The target is an Arf-GAP domain-containing protein from Mucorales.

Target sequence: MSDYKQLLLEIQKRPGNRLCFDCSAPNPQWASVSYGIFICLNCSGVHRSFGVHVSFVRSISMDKWLDDQIKKMDFGGNEKAKEFFEAQPDYSSNMTPSQKYHSRFATAYRQKLNAQATENETKQRPITRQTSTPKEHNEEEDFFTATIRSLQG

Starting minibinder sequence: SMKEEVMRRVIEEMEEAIEKAKKKKDPEAREVVKEGEKVVENLRKGPPENLLDFLIDFQYYRVYLREGDDKHAKQYLKEMDKEVKKSLQ

The predicted pose of the binder on its target:
């Protein structure tokens, strides 16, 4: 038995994580790593349709979990995501999942959570050599991610 | 055209991944290679009808392949192949 599965089960016991983040269905068996949230089977299908750059879905029981993915679930959770989303001036409880997860605040939350996981990893590494080429526009975007965004509108 | 450029980039990346997977000796890697070659062959005949759906599946294939999860990578290759075959009728 791997340690990450036990850690994930303990994380899921926390308040809020036992109900689907989007529809409140009990005992969600899927997760969106991108937002650190637990979601049910039906909502996981909706999240998959957005693409991995908007929401990366994993099965709690059927997928292998990496350390950084566990960290995102640990740092996040349904309660923190709900608190962040509901604090946003443009958030509405009537938003469709598509409206919610394509919003500016969803993008900000994904980036915040990803930075938390990346910051911990970089603190334990030597300073890497980097070119001093400043980038004033977003060039780090993967070609296929940019194409999907263009096709989605 | 944008669609042609996208397909060229997909084929290029898949061929690189297939060559890398051929160096592995296990049966699951061989199945991923076989399914990947089917998708590439069909892509060379024409682009998928629904490019967005294909690219979403392609992104999941890339993630699972990077993680060494050949079972799920194969599943997405089969979905990609179905999407390309629809456009070849």
């Amino acid at each position: 038995m791997s340690d990450y599965k036990q850690l994930l089960l303990e994380i899921q016991k926390r308040p809020g994580n036992r109900l689907c983040f989007d529809c409140s269905a009990p005992n969600p068996q899927w997760a969106s790593v991108s937002y650190g949230i637990f979601i049910c089977l039906n909502c996981s299908g909706v999240h998959r349709s957005f693409g991995v750059h908007v929401s990366f879905v994993r099965s709690i029981s059927m997928d292998k979990w990496l350390d950084d993915q566990i960290k995102k679930m640990d740092f996040g959770g349904n309660e923190k995501a709900k608190e962040f989303f509901e604090a946003q001036p443009d958030y509405s409880s009537n938003m469709t999942p598509s409206q919610k997860y394509h919003s500016r605040f969803a993008t900000a939350y994904r980036q915040k959570l990803n930075a938390q996981a990346t910051e911990n990893e970089t603190k334990q590494r030597p300073i890497t050599r980097q070119t001093s080429t400043p980038k004033e526009h977003n060039e780090e975007e993967d070609f296929f991610t940019a194409t999907i965004r263009s096709l989605q509108g | 055209s944008m669609k042609e450029e996208v397909m060229r980039r997909v084929i290029e990346e898949m061929e690189e991944a297939i060559e890398k997977a051929k160096k592995k000796k296990d049966p699951e890697a061989r199945e991923v290679v076989k399914e990947g070659e089917k998708v590439v062959e069909n892509l060379r005949k024409g682009p998928p009808e629904n490019l967005l759906d294909f690219l979403i599946d392609f992104q999941y294939y890339r993630v699972y392949l990077r993680e060494g999860d050949d079972k799920h990578a194969k599943q997405y290759l089969k979905e990609m192949d179905k999407e390309v075959k629809k456009s070849l009728q």

Every structure and every effect on binding described here was computed, not measured.

The first design carried L55E in the binder's third helix, and its predicted engagement with the target faded. Neither it nor the parent, the best design so far, could be placed reliably on the target, so no contact explained the loss. Exchanging leucine for a charged side chain may have spoiled a hydrophobic surface useful for docking.

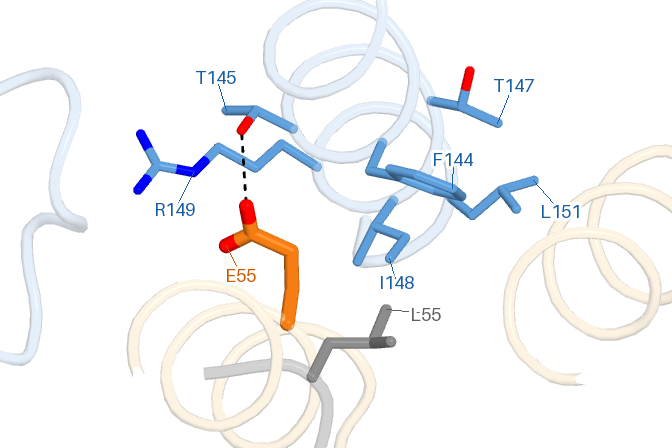
L55E near target F144, T147, I148 and L151, with the old side chain in gray, the new one in orange and target residues in blue. Here and below, any dashes link polar atoms that lie close in one sampled model; the description keeps to bonds found in a majority of the models.

With L55P, the modelled grip was looser than the parent's, and the binding mode remained uncertain. Proline lacks a backbone amide hydrogen and tends to bend a helix. It may have done so here, though the loss of leucine, shared with L55E, could also account for the result.

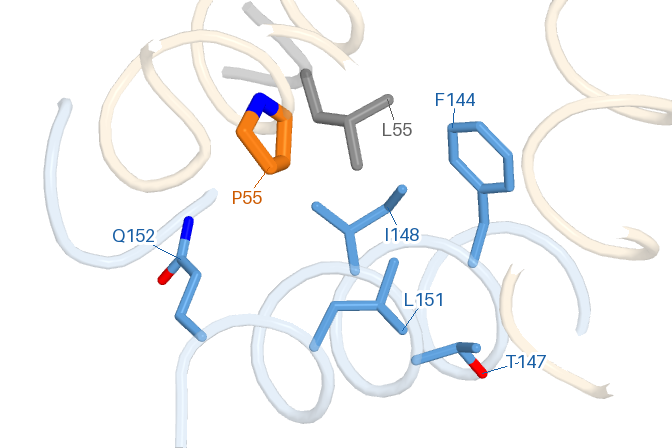
L55P beside target F144, T147, I148 and L151.

The next design combined L55S, F58Y and E67I, all in the third helix, and was predicted to perform worse than the parent. Again there was no dependable pose. The result fitted a preference for leucine at binder position 55, but the added hydroxyl at 58 or the lost charge at 67 might equally have mattered.

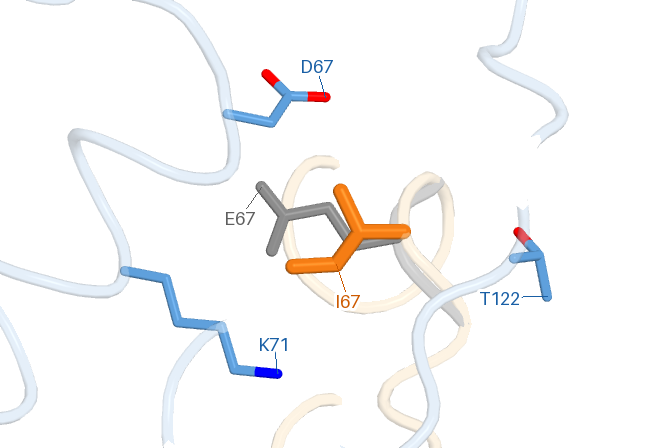
E67I near target D67, K71 and T122, with the old binder laid onto the new pose.

The joint effect of Y60T, R62I and D69Y on computed binding was detrimental. These edits removed an aromatic ring and a positive charge from the third helix and an acid from the following loop. With the placement still unresolved, their contributions could not be separated.

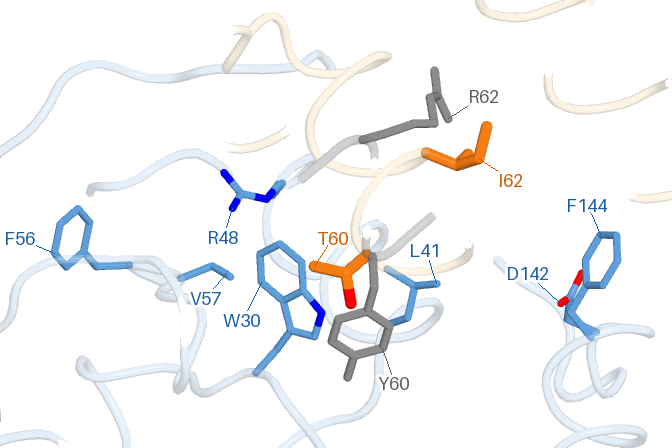
Y60T and R62I among target R48, F56, V57, D142 and F144.

With Y76F, in the fourth helix, the predicted affinity stayed about where it was. Removing the hydroxyl while keeping the ring left the pose as uncertain as before, and the starting sequence remained the parent.

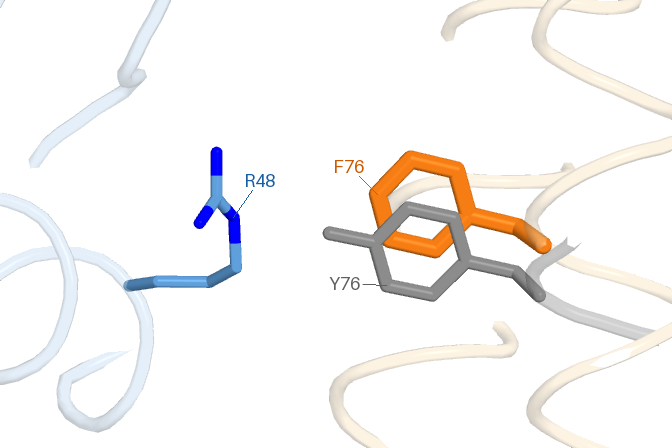
Y76F near target R48.

R66E reversed a charge in the third helix, and engagement with the target likely intensified in the model. The binder now adopted a defined pose, yet E66 made no lasting contact with the target. Direct contacts therefore did not explain the gain, which may have come from longer-range electrostatics or from within the binder. The edit was carried forward.

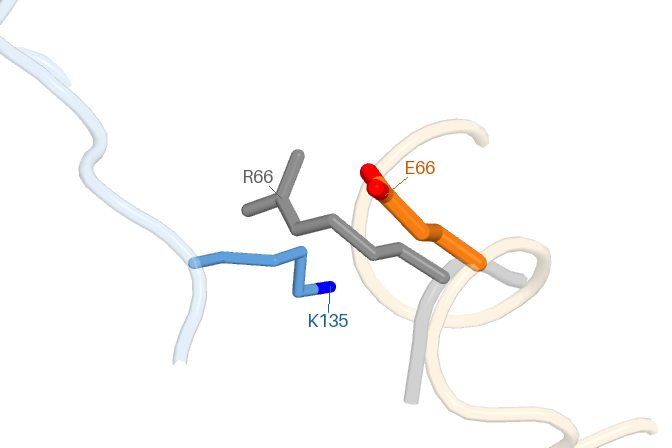
R66E with target K135.

The I56F design had a far looser predicted grip than this new parent. Binder I56, in the third helix, had rested against target S49 and G51, and with phenylalanine the pose became unreliable. A glycine lets a neighbouring chain approach the backbone closely, and such a close fit plausibly suited isoleucine's shape better than a large, rigid ring.

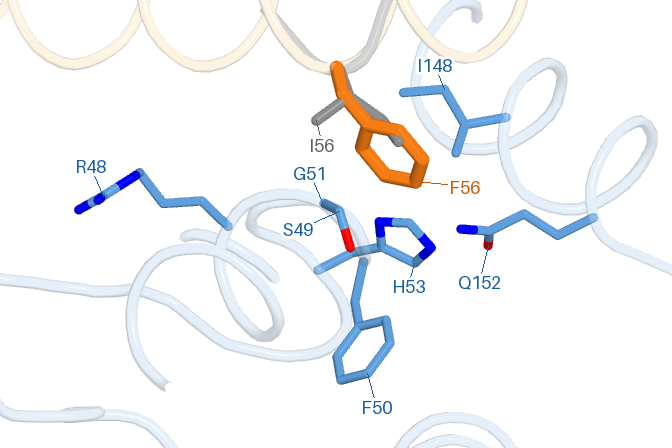
I56F near target S49 and G51, with the variant laid onto the earlier design's pose.

The design bearing L52I, I56V and E67P was predicted to perform far worse than the parent, and it too lost a defined pose. In the parent's third helix, L52 had nestled against target I148, L151 and Q152, I56 had met S49 and G51, and E67 had formed a salt bridge with R58. The edits reshaped one hydrophobic side chain, shortened another and replaced the acid with a helix breaker. Any of these could have caused the damage.

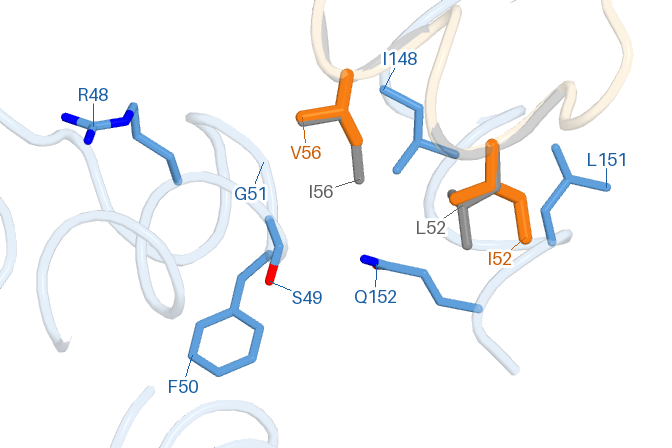
L52I and I56V near target S49, G51, I148, L151 and Q152, with the variant laid onto the earlier design's pose.

The effect of E67G alone on computed binding was strongly detrimental. Glycine could not maintain the salt bridge to target R58, and the binder could no longer be positioned with confidence. The isoleucine and proline tried here in combinations had also removed the carboxylate, so a need for that charge fitted every result, although glycine may have loosened the helix as well.

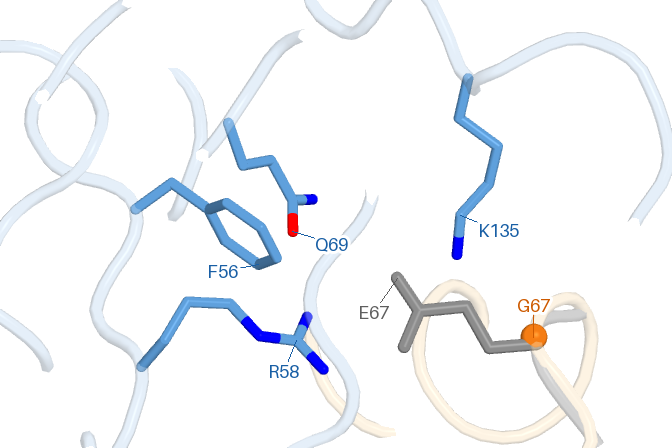
E67G near target F56, R58 and Q69, with the variant laid onto the earlier design's pose.

With H72N, in the fourth helix, the predicted affinity rose. The histidine had only grazed target M62 and D63, and the asparagine only grazed D63. A small amide that can donate hydrogen bonds is a reasonable neighbour for an aspartate, but such faint contacts offered little explanation. This design became the parent, holding both R66E and H72N.

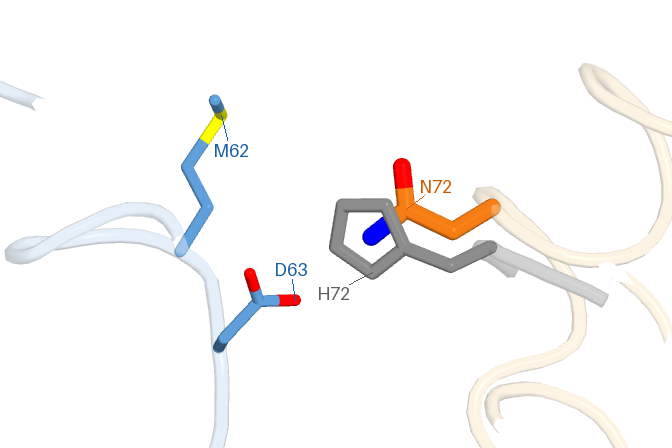
H72N beside target M62 and D63.

With Y60F, predicted engagement faded sharply. Binder Y60, in the third helix, had lain against target R48, V52 and F56 and made a hydrogen bond to the backbone of V57. Phenylalanine preserved the ring but not the defined pose. Since only the hydroxyl had been removed, its bond to the target backbone probably held the ring in register. The same small edit had made little difference at position 76, albeit in a parent with no settled pose.

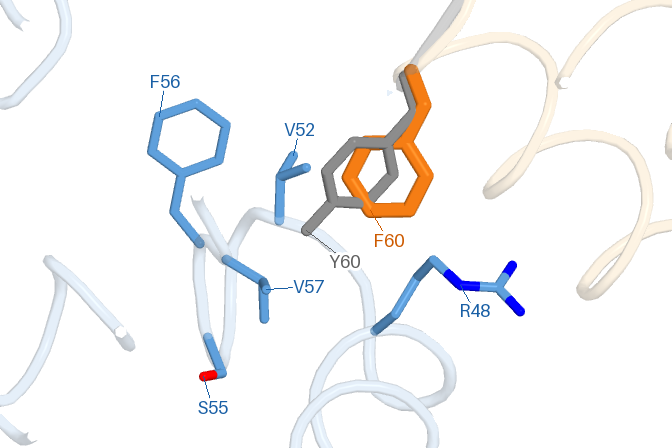
Y60F among target R48, V52, S55, F56 and V57, with the variant laid onto the earlier design's pose.

The modelled grip of the I56S design was looser than the parent's. Isoleucine had sat against target G51, whereas serine formed hydrogen bonds to the backbone of R48 and S49. Those bonds apparently did not repay the lost nonpolar contact, perhaps because water satisfies such groups nearly as well. Taken with the phenylalanine and, less directly, the valine, this suggested a site that wanted a hydrophobic side chain of isoleucine's size.

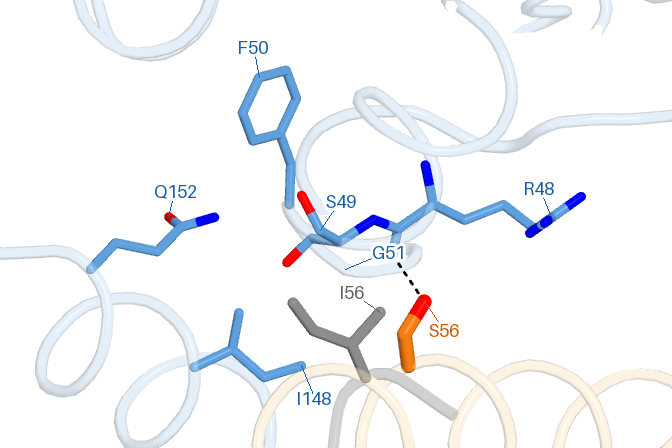
I56S near target R48, S49 and G51.

The design combining E13W, K71E and Y76I was predicted to perform far better than the parent. In the first helix, E13 had scarcely reached target F144, while W13 lay against it. In the fourth helix, position 71 had no persistent target contact before or after, and position 76 continued merely to brush R48.

The rest of the interface shifted too. Binder I56 gained contact with target S49, V63 with V52, and Y64 with F56. Binder Q59 lost contact with target I148, and binder D69 moved away from the like charge of target D63. Replacing an acid with a broad aromatic surface beside F144 was the most evident explanation, but no design isolated it. All three edits were carried forward.

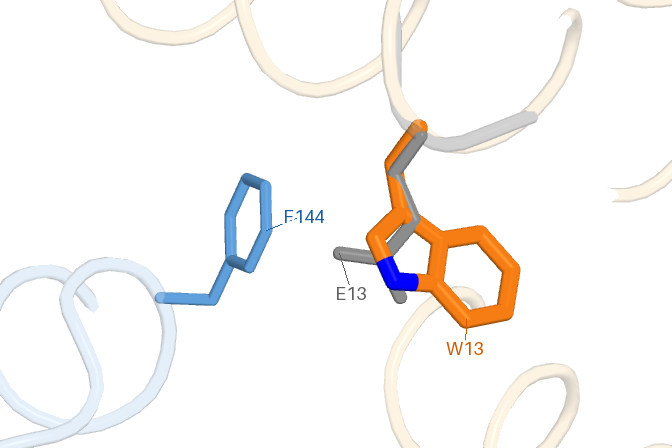
E13W beside target F144, with the old binder laid onto the new pose.

The effect of V6L, in the first helix, on computed binding was detrimental. Valine had contacted target F143, and the longer leucine also reached F144 and T147. However, binder L51 lost its contact with target L151. The extra bulk may have propped the binder away from the target helix, gaining contact in one place at the expense of another.

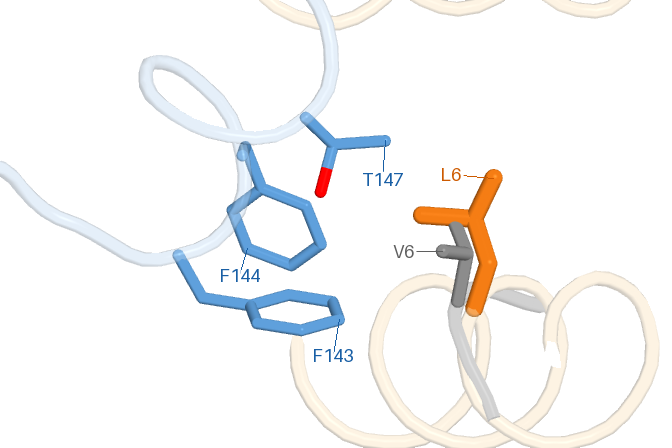
V6L against target F143, F144 and T147.

With D69N, in the loop after the third helix, the predicted affinity fell. Aspartate had formed a salt bridge with target R58, which asparagine only skimmed, and renewed contact between binder Q59 and target I148 did not compensate. Because the two side chains are similar in size, the charge was probably what mattered, a reading compatible with the earlier combination containing D69Y.

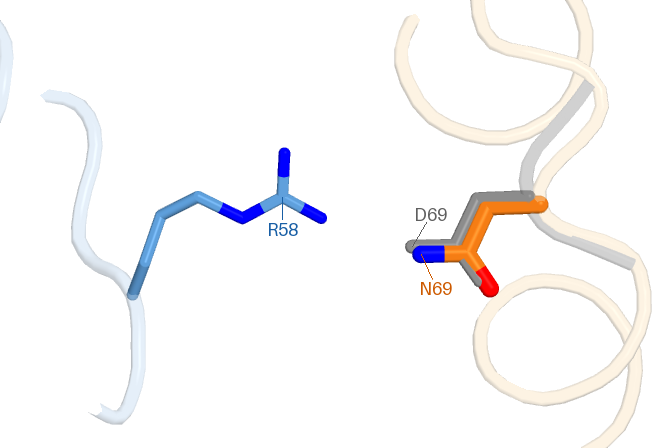
D69N beside target R58.

The best design overall thus carried E13W, R66E, K71E, H72N and Y76I. It was predicted to bind far better than the starting sequence, and its interface was modelled with confidence.

Final sequence: SMKEEVMRRVIEWMEEAIEKAKKKKDPEAREVVKEGEKVVENLRKGPPENLLDFLIDFQYYRVYLEEGDDENAKQILKEMDKEVKKSLQ

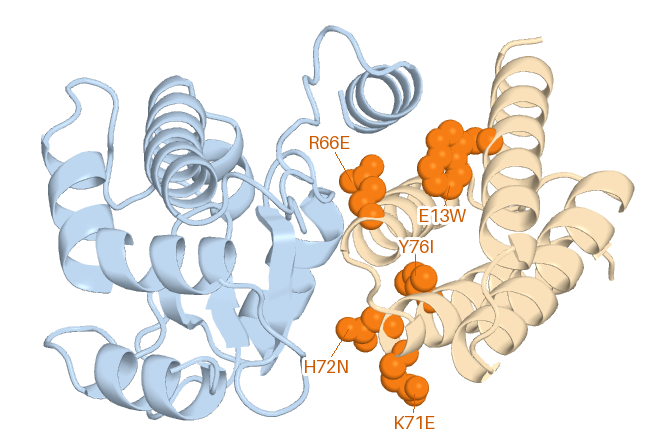
The whole final complex, with the target in pale blue, the binder in pale orange and the side chains that differ from the start as orange spheres.

The predictions favored a binder that covered the target's helix from F143 to Q152 with well-fitted, largely hydrophobic side chains. Binder V6 and R9 met target F143, while R9, V10, W13, F58 and R62 surrounded F144. Farther along, binder L55 covered target T147 and I148, L52 met I148, L151 and Q152, and L51 lay against L151. At the edge of this patch, binder R62 formed a salt bridge with target D142, and Q59 made hydrogen bonds to D142 and T145. Many of these residues were never varied alone, so their roles rested on the modelled structure.

On the neighbouring surface, the predictions favored isoleucine at binder position 56, against target S49 and G51, and tyrosine at 60, whose ring met R48, V52 and F56 while it made hydrogen bonds to the backbone of S55 and V57. Binder V63 and Y64 added nonpolar cover around target F56. The target's arginines were matched by acids, R48 by binder D57 and R58 by both E67 and D69. Asparagine was favored over histidine at binder position 72, where it ended with a hydrogen bond to target D63, and glutamate over arginine at 66, despite the absence of a steady contact.

The predictions argued against removing either acid facing target R58, stripping the hydroxyl from binder Y60, putting a charge or a proline in place of L55, making I56 bulkier or small and polar, and enlarging V6. An added contact or hydrogen bond was not enough when it came at the cost of an existing fit.